Side-chain swaps in a nanobody against UPF0235 protein A3E80_02770

The target, UPF0235 protein A3E80_02770 from unclassified Chlamydiota: MRHFRGQVVIDKEDLVVKVAPNASKNEIIGWREGILCVRIKGIPEKGRVNEELIEFLADALDISKSRIEIVSGHTSRIKRLKIQEKNWRDRIK

The starting nanobody: QVQLQESGGGLVQAGGSLRLSCAASGSISSSDFMGWYRQAPGKQREFVAISDDGGTVYAGSVKGRFTISRDNAKNTVYLQMNSLEPEDTAVYYCNVDTGTYDYWGQGTQVTVSA

Computed backbone of the complex, before any changes:
């Protein structure tokens, strides 16, 4: 189900993200199976993708970067993030 | 082309354990995502555990109880399921995501009785 109101997301505050690095621009592709798929510009190397991802999501959610923490998957293209913002899911379109 | 064959499903009492296996035929890169998803009756399919060469992510509902592992030499991914509960009842699907292509197994039924 790709419709925002009909998208099933498990009762968790964590965000699970699949990252496609080395893109021409940062872009939210959408939700699939409770996972947010994103493209992140730049070459995949230590810390650069993570910093770009956090900055991109903070901007997209209109919150401070300090409210986004990668809690697992620091070296993986699939990551679990904690977001300290009420109703953050409503801010992702 | 990649073909996926799941095994290890079945009926188990609550508190029990099962180990699922999924063998992939064809070329799989160690950097491809391999993982498990599940679909309970009347619900949408949800991710359970996903692994690539950099790490693993679990759904919150299974963290601490389920463990994914992979044997890249055998192109096989496993799901060890411990402390099973009736809400774990579902068809479990193996998945390989190459970034370009998305391959799915036919699924294996896991039923956890009270």

Numbering runs sequentially along each chain, not by an antibody scheme. The target site combines hydrophobic strand residues (V16, I35, I78), basic side chains (K18, R32, R77, K79, R80) and polar loop residues (E33, T75, S76). Initially, the binder's F33, F47, I50 and V57 cover the hydrophobic residues, while its D52, D97 and D102 form salt bridges with target R77, K18 and R32, respectively. All structures and outcomes here are computational predictions, not measurements.

Q: What does T98N/G99I in CDR3 do to the starting design?

A: The modelled interaction gets stronger, and this becomes the running best. Glycine had no steady contact, whereas I99 packs against target K18, V19 and A20 and hydrogen-bonds through its backbone to target R32. Binder D97 also gains packing on target K18. Position 98 stays unengaged, so the new hydrophobic side chain is the likelier contributor.

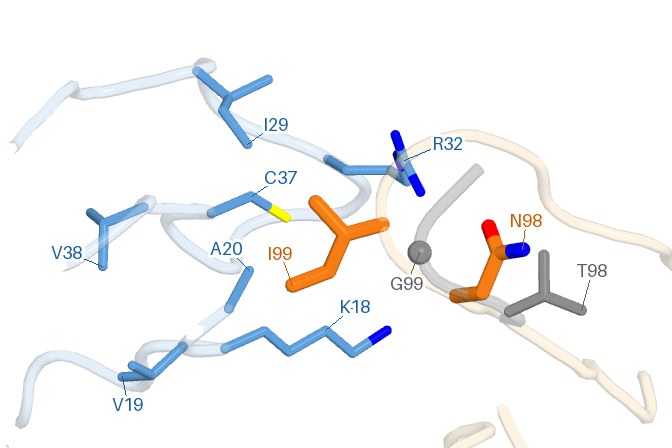
T98N/G99I near target K18, V19, A20 and R32, with old side chains gray, new ones orange and target residues blue. Each close-up shows one of several predicted models, with close polar atoms joined by dashes; the text counts only contacts that most of the models share.

Q: How does V57I/I99L compare with that running best?

A: It strengthens the modelled interaction, and both swaps carry forward. In CDR2, I57 keeps valine's contacts with target V16 and I78 and also reaches K79 and R80. Binder L99 trades target V19 and the R32 hydrogen bond for packing on C37. The longer reach at 57 may help, though neither swap is tested alone.

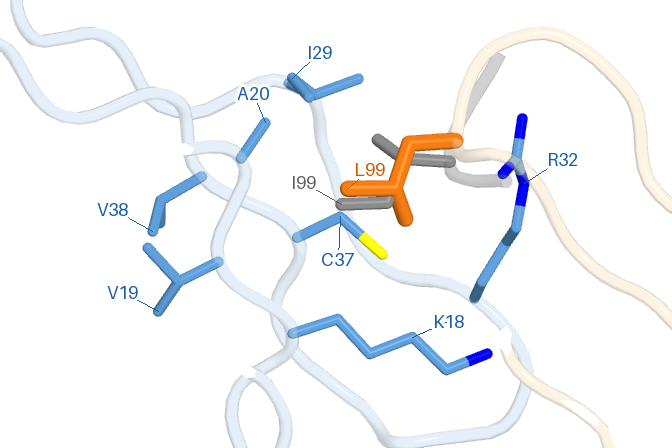
I99L beside target K18, A20 and C37.

Q: What follows from D52T/D53V/D97W?

A: The modelled interaction gets far weaker, and the swaps are dropped. Binder D52 and D53 had paired with target R77, and D97 with target K18 and R32. No reliable pose emerges, plausibly because these basic residues lose their acidic partners.

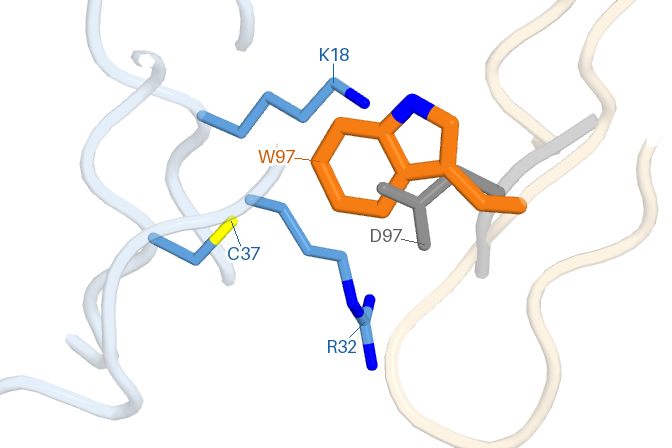
D97W overlaid on the earlier pose, near target K18 and R32.

Q: How does D97Y/Y101F in CDR3 fare?

A: It gives a much weaker modelled interaction, with no dependable placement. Binder Y101 only grazed target R32, so the likelier cost is losing D97's salt bridges, which neutral tyrosine cannot make.

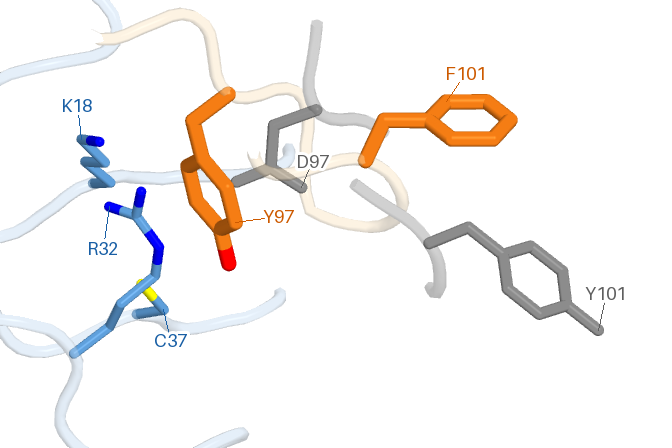
D97Y/Y101F near target K18, R32 and C37.

Q: What is the effect of F33E/G54L?

A: The modelled interaction weakens sharply, and the pose is uncertain. In CDR1, F33 had rested against target K18, R77 and I78, while the backbone of binder G54 hydrogen-bonded to target T75. Glutamate may cover that patch poorly, and leucine may strain CDR2.

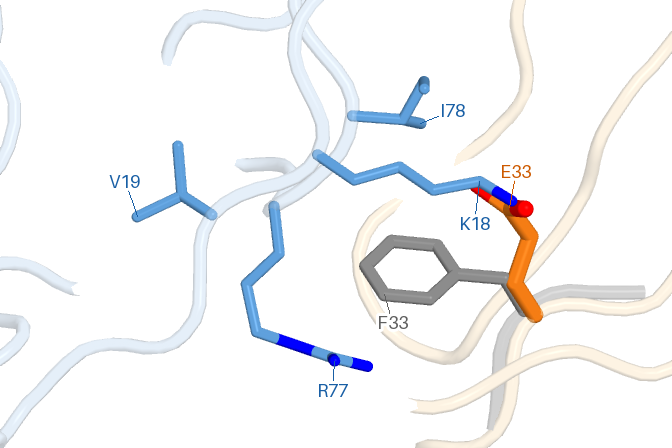
F33E overlaid on the earlier pose, near target K18, R77 and I78.

Q: What happens with F33Q/D52Y/L99W?

A: The result is a far weaker modelled interaction, without a trustworthy pose. The binder gives up F33's ring, L99's compact packing and the D52 carboxylate that engaged target S76 and R77. Lost contacts or crowding by the new aromatics could be responsible.

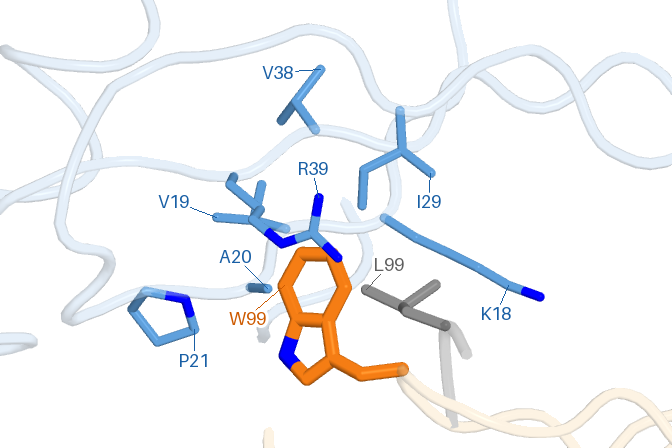
L99W overlaid on the earlier pose, near target K18, A20 and P21.

Q: Where does D32G/G55A/D97E lead?

A: To a much weaker modelled interaction. Binder E97 still bridges to target K18 and R32 but stops packing on R32, while binder positions 32 and 55 remain peripheral. CDR2 loses its hydrogen bond to target T75 and packing on R77 and K79. Keeping the charge at 97 is apparently not enough, and side-chain length or loop shape may also matter.

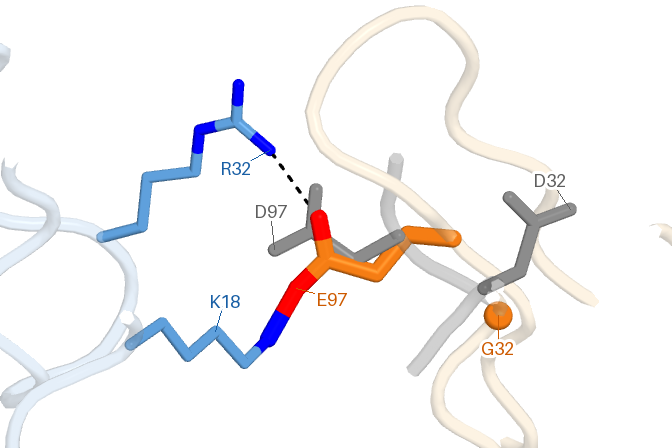
D32G/D97E with target K18 and R32.

Q: What does S31Y/D53P do?

A: The modelled interaction is about unchanged, so the running best stays. Binder position 31 hydrogen-bonds to target R77 through its backbone, which tyrosine preserves. Proline removes D53's salt bridge to the same arginine, suggesting that this bridge is dispensable.

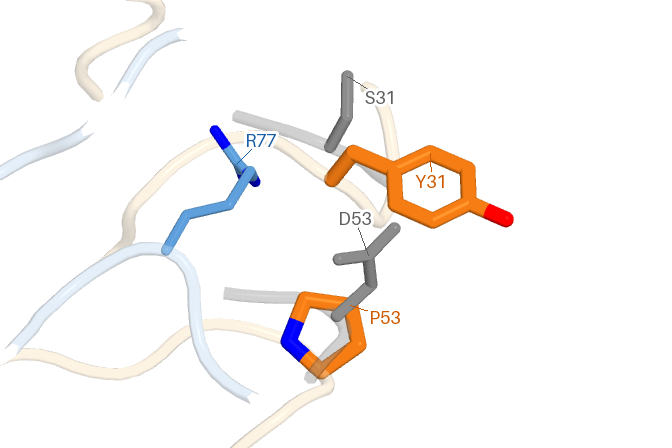
S31Y/D53P beside target R77.

Q: How does F33E/N95E turn out?

A: The modelled interaction becomes far weaker. Both glutamates form salt bridges with target K18, which N95 had only brushed. However, binder position 33 stops packing on target K18 and R77, and binder S31, I50 and D52 also lose contacts there. Extra charge pairs seem a poor substitute for nonpolar coverage, even with new framework contacts to target E33.

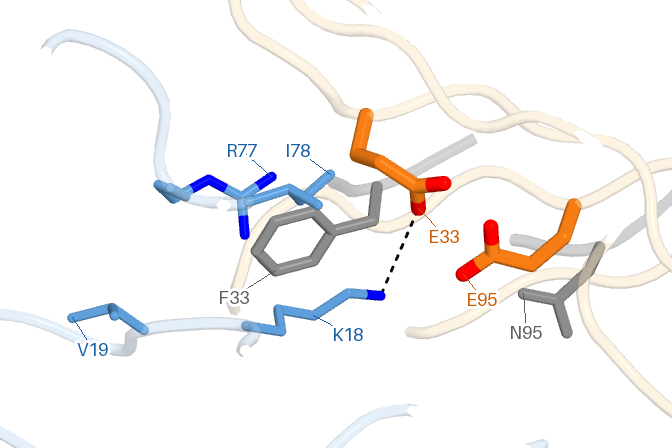
F33E/N95E near target K18, R77 and I78.

Q: What comes of F33M/D97N?

A: It greatly weakens the modelled interaction, leaving no reliable pose. Methionine is hydrophobic but lacks F33's flat ring. Asparagine resembles D97 in shape but cannot form its salt bridges with target K18 and R32. Either change could be responsible.

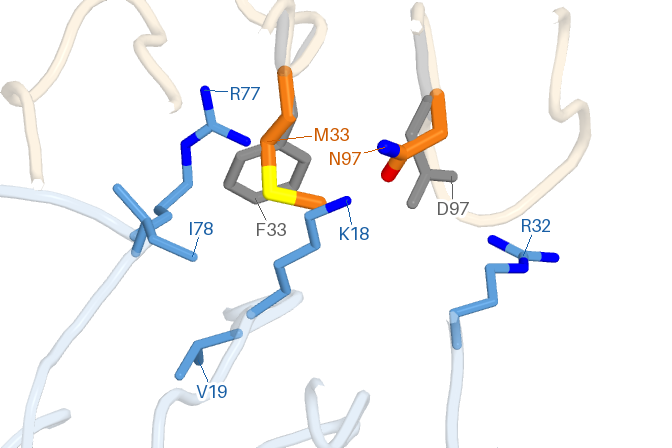
F33M/D97N overlaid on the earlier pose, near target K18, R32 and I78.

Q: What about S31L/G55P?

A: The modelled interaction gets weaker. Binder L31 adds packing on target R77, and P55 settles against target S76. Yet binder D52 stops packing on that serine, and G54 loses its hydrogen bond to target T75. Rigid proline may distort a turn that glycine accommodates.

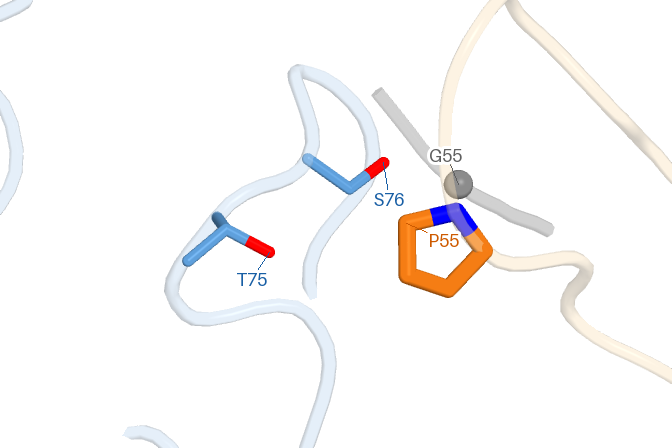
G55P beside target T75 and S76.

Q: How does F33D/D52L/D102Q perform?

A: Its modelled interaction is far weaker, and its placement is unresolved. Binder D102 was barely reaching target R32. More likely, the cost comes from placing a short acid against hydrophobic target I78 and a leucine where target S76 and R77 had a polar partner.

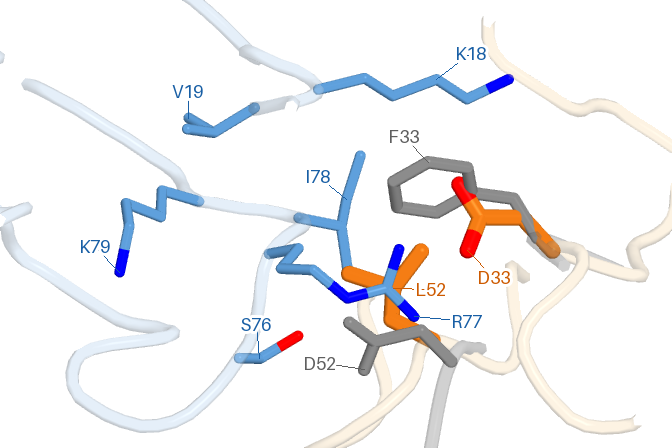
F33D/D52L overlaid on the earlier pose, near target S76, R77 and I78.

Q: What follows from F33L/L99I/Y101D?

A: The modelled interaction gets stronger, making this the running best. Binder L33 retains phenylalanine's packing partners, I99 moves from target K18, A20 and C37 to R77, and D101 has no steady contact. The pose shifts, costing binder S31, I50 and D52 some contacts. In exchange, framework R45 packs against target E33, while F47 gains a backbone-to-backbone hydrogen bond with that residue and packing on target G34. This closer framework fit may explain the gain, but no single swap can be credited.

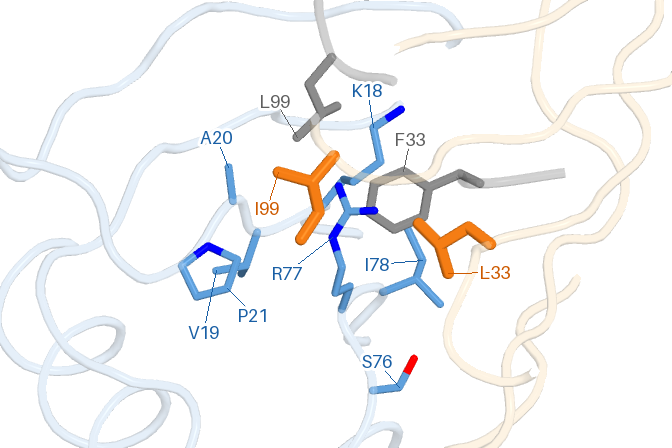
F33L/L99I near target K18, R77 and I78.

Q: How does L33N/D52H/I99Y compare with this running best?

A: The modelled interaction is much weaker. In a shifted pose, binder N33 hydrogen-bonds to target S76, H52 to target S72, and Y99 packs on target P21 and R77. But binder positions 33 and 57 both stop packing on target I78, a loss the new contacts apparently cannot repay.

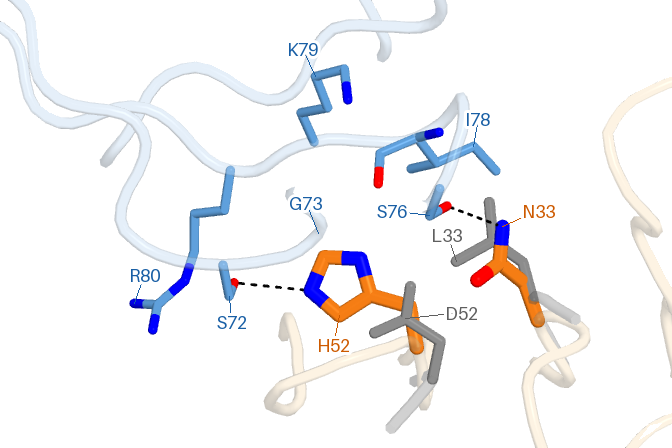
L33N/D52H near target S72, S76 and I78, with the old binder overlaid on the new pose.

Q: What does I50E/G54R in CDR2 do?

A: It weakens the modelled interaction greatly, and no convincing pose is found. Binder I50 had lain against target I78, and G54 skimmed target G73, T75 and S76. Burying an acid may be costly, as may adding a bulky arginine near a basic surface.

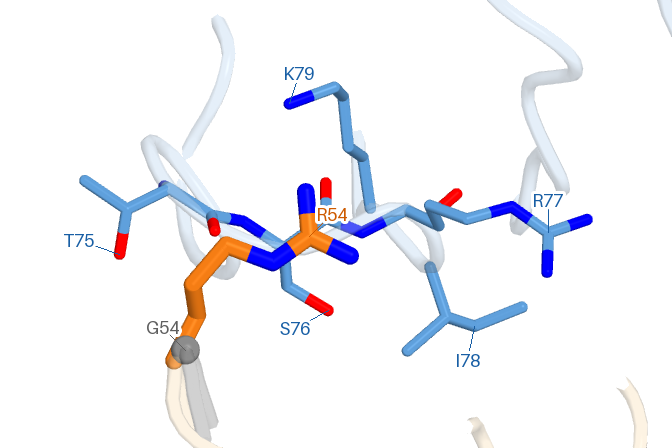
G54R overlaid on the earlier pose, near target T75, S76 and R77.

Q: What happens with L33S/D97V?

A: A far weaker modelled interaction results. Binder S33 trades leucine's packing for a hydrogen bond to target K18. Binder V97 touches target R32 but cannot keep D97's salt bridges, which in the running best reach target K18 and R77. The pose shifts and framework R45 and F47 lose contacts, suggesting that the replaced residues help position the whole binder.

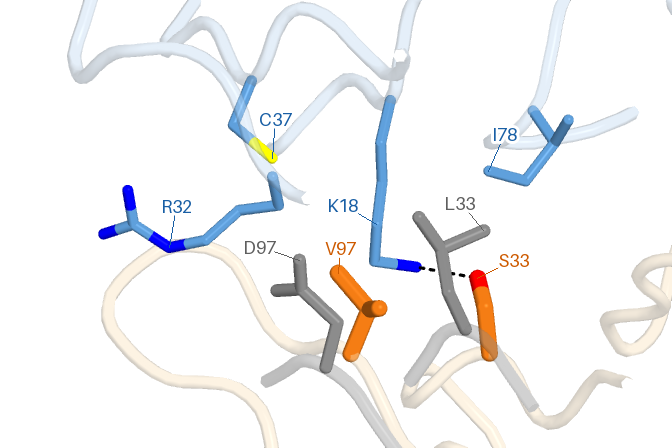
L33S/D97V near target K18, R32 and I78, with the old binder overlaid on the new pose.

Q: How does L33Y/D97H fare?

A: The modelled interaction gets much weaker, with no pose clear enough to interpret. Tyrosine's hydroxyl may fit poorly where leucine covered target I78, and mostly neutral histidine is unlikely to replace an acid between target K18 and R77.

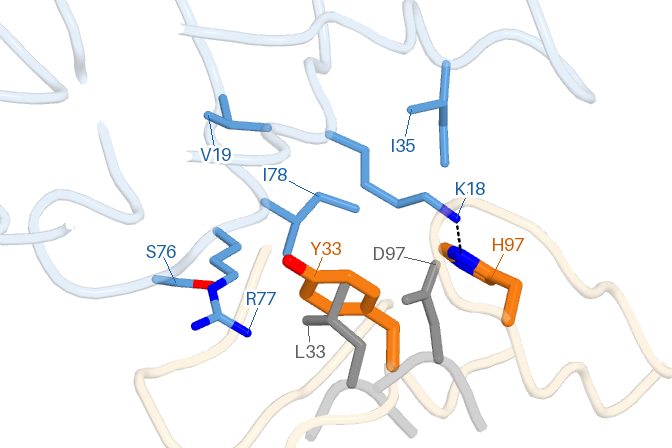
L33Y/D97H near target K18, R77 and I78.

Q: What is the effect of Y58F/D97H?

A: The modelled interaction weakens greatly. Binder H97 exchanges aspartate's salt bridges for hydrogen bonds with target K18 and R32. The pose shifts, position 58 loses its backbone hydrogen bond to target R80, and binder L33, R45 and F47 lose packing contacts. Since tyrosine's hydroxyl did not make that bond, the lost charge at 97 is the likelier cause.

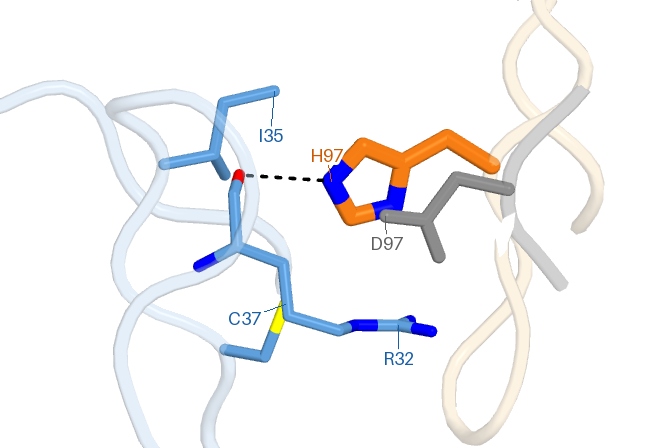
D97H near target R32, I35 and C37, with the old binder overlaid on the new pose.

The best design overall carries F33L/V57I/T98N/G99I/Y101D. Its modelled interaction is far stronger than the starting design's, and its interface is predicted with moderate confidence.

Its sequence: QVQLQESGGGLVQAGGSLRLSCAASGSISSSDLMGWYRQAPGKQREFVAISDDGGTIYAGSVKGRFTISRDNAKNTVYLQMNSLEPEDTAVYYCNVDNITDDYWGQGTQVTVSA

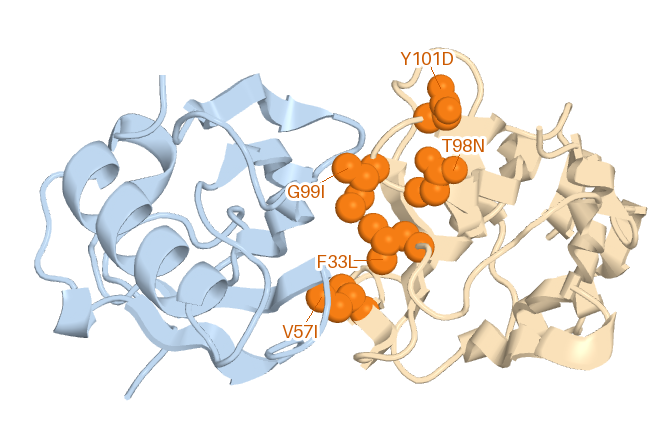
The final complex, with the target pale blue, the binder pale orange and changed side chains as orange spheres.

The predictions favor a hydrophobic core flanked by well-placed acids. Binder L33, I50 and I57 surround target I78, with I57 also reaching target V16 and R80. Isoleucine or leucine at binder position 99 adds packing that glycine lacks. Framework Y37, R45 and F47 hold the region around target E33.

They also favor aspartate at binder positions 52, facing target S76 and R77, and 97, pairing with target K18 and R77. Every design replacing either has a far weaker modelled interaction, although each includes other swaps. With the same caution, the predictions argue against polar residues at binder positions 33 and 50, replacing glycines 54 and 55, and adding salt bridges at the expense of packing.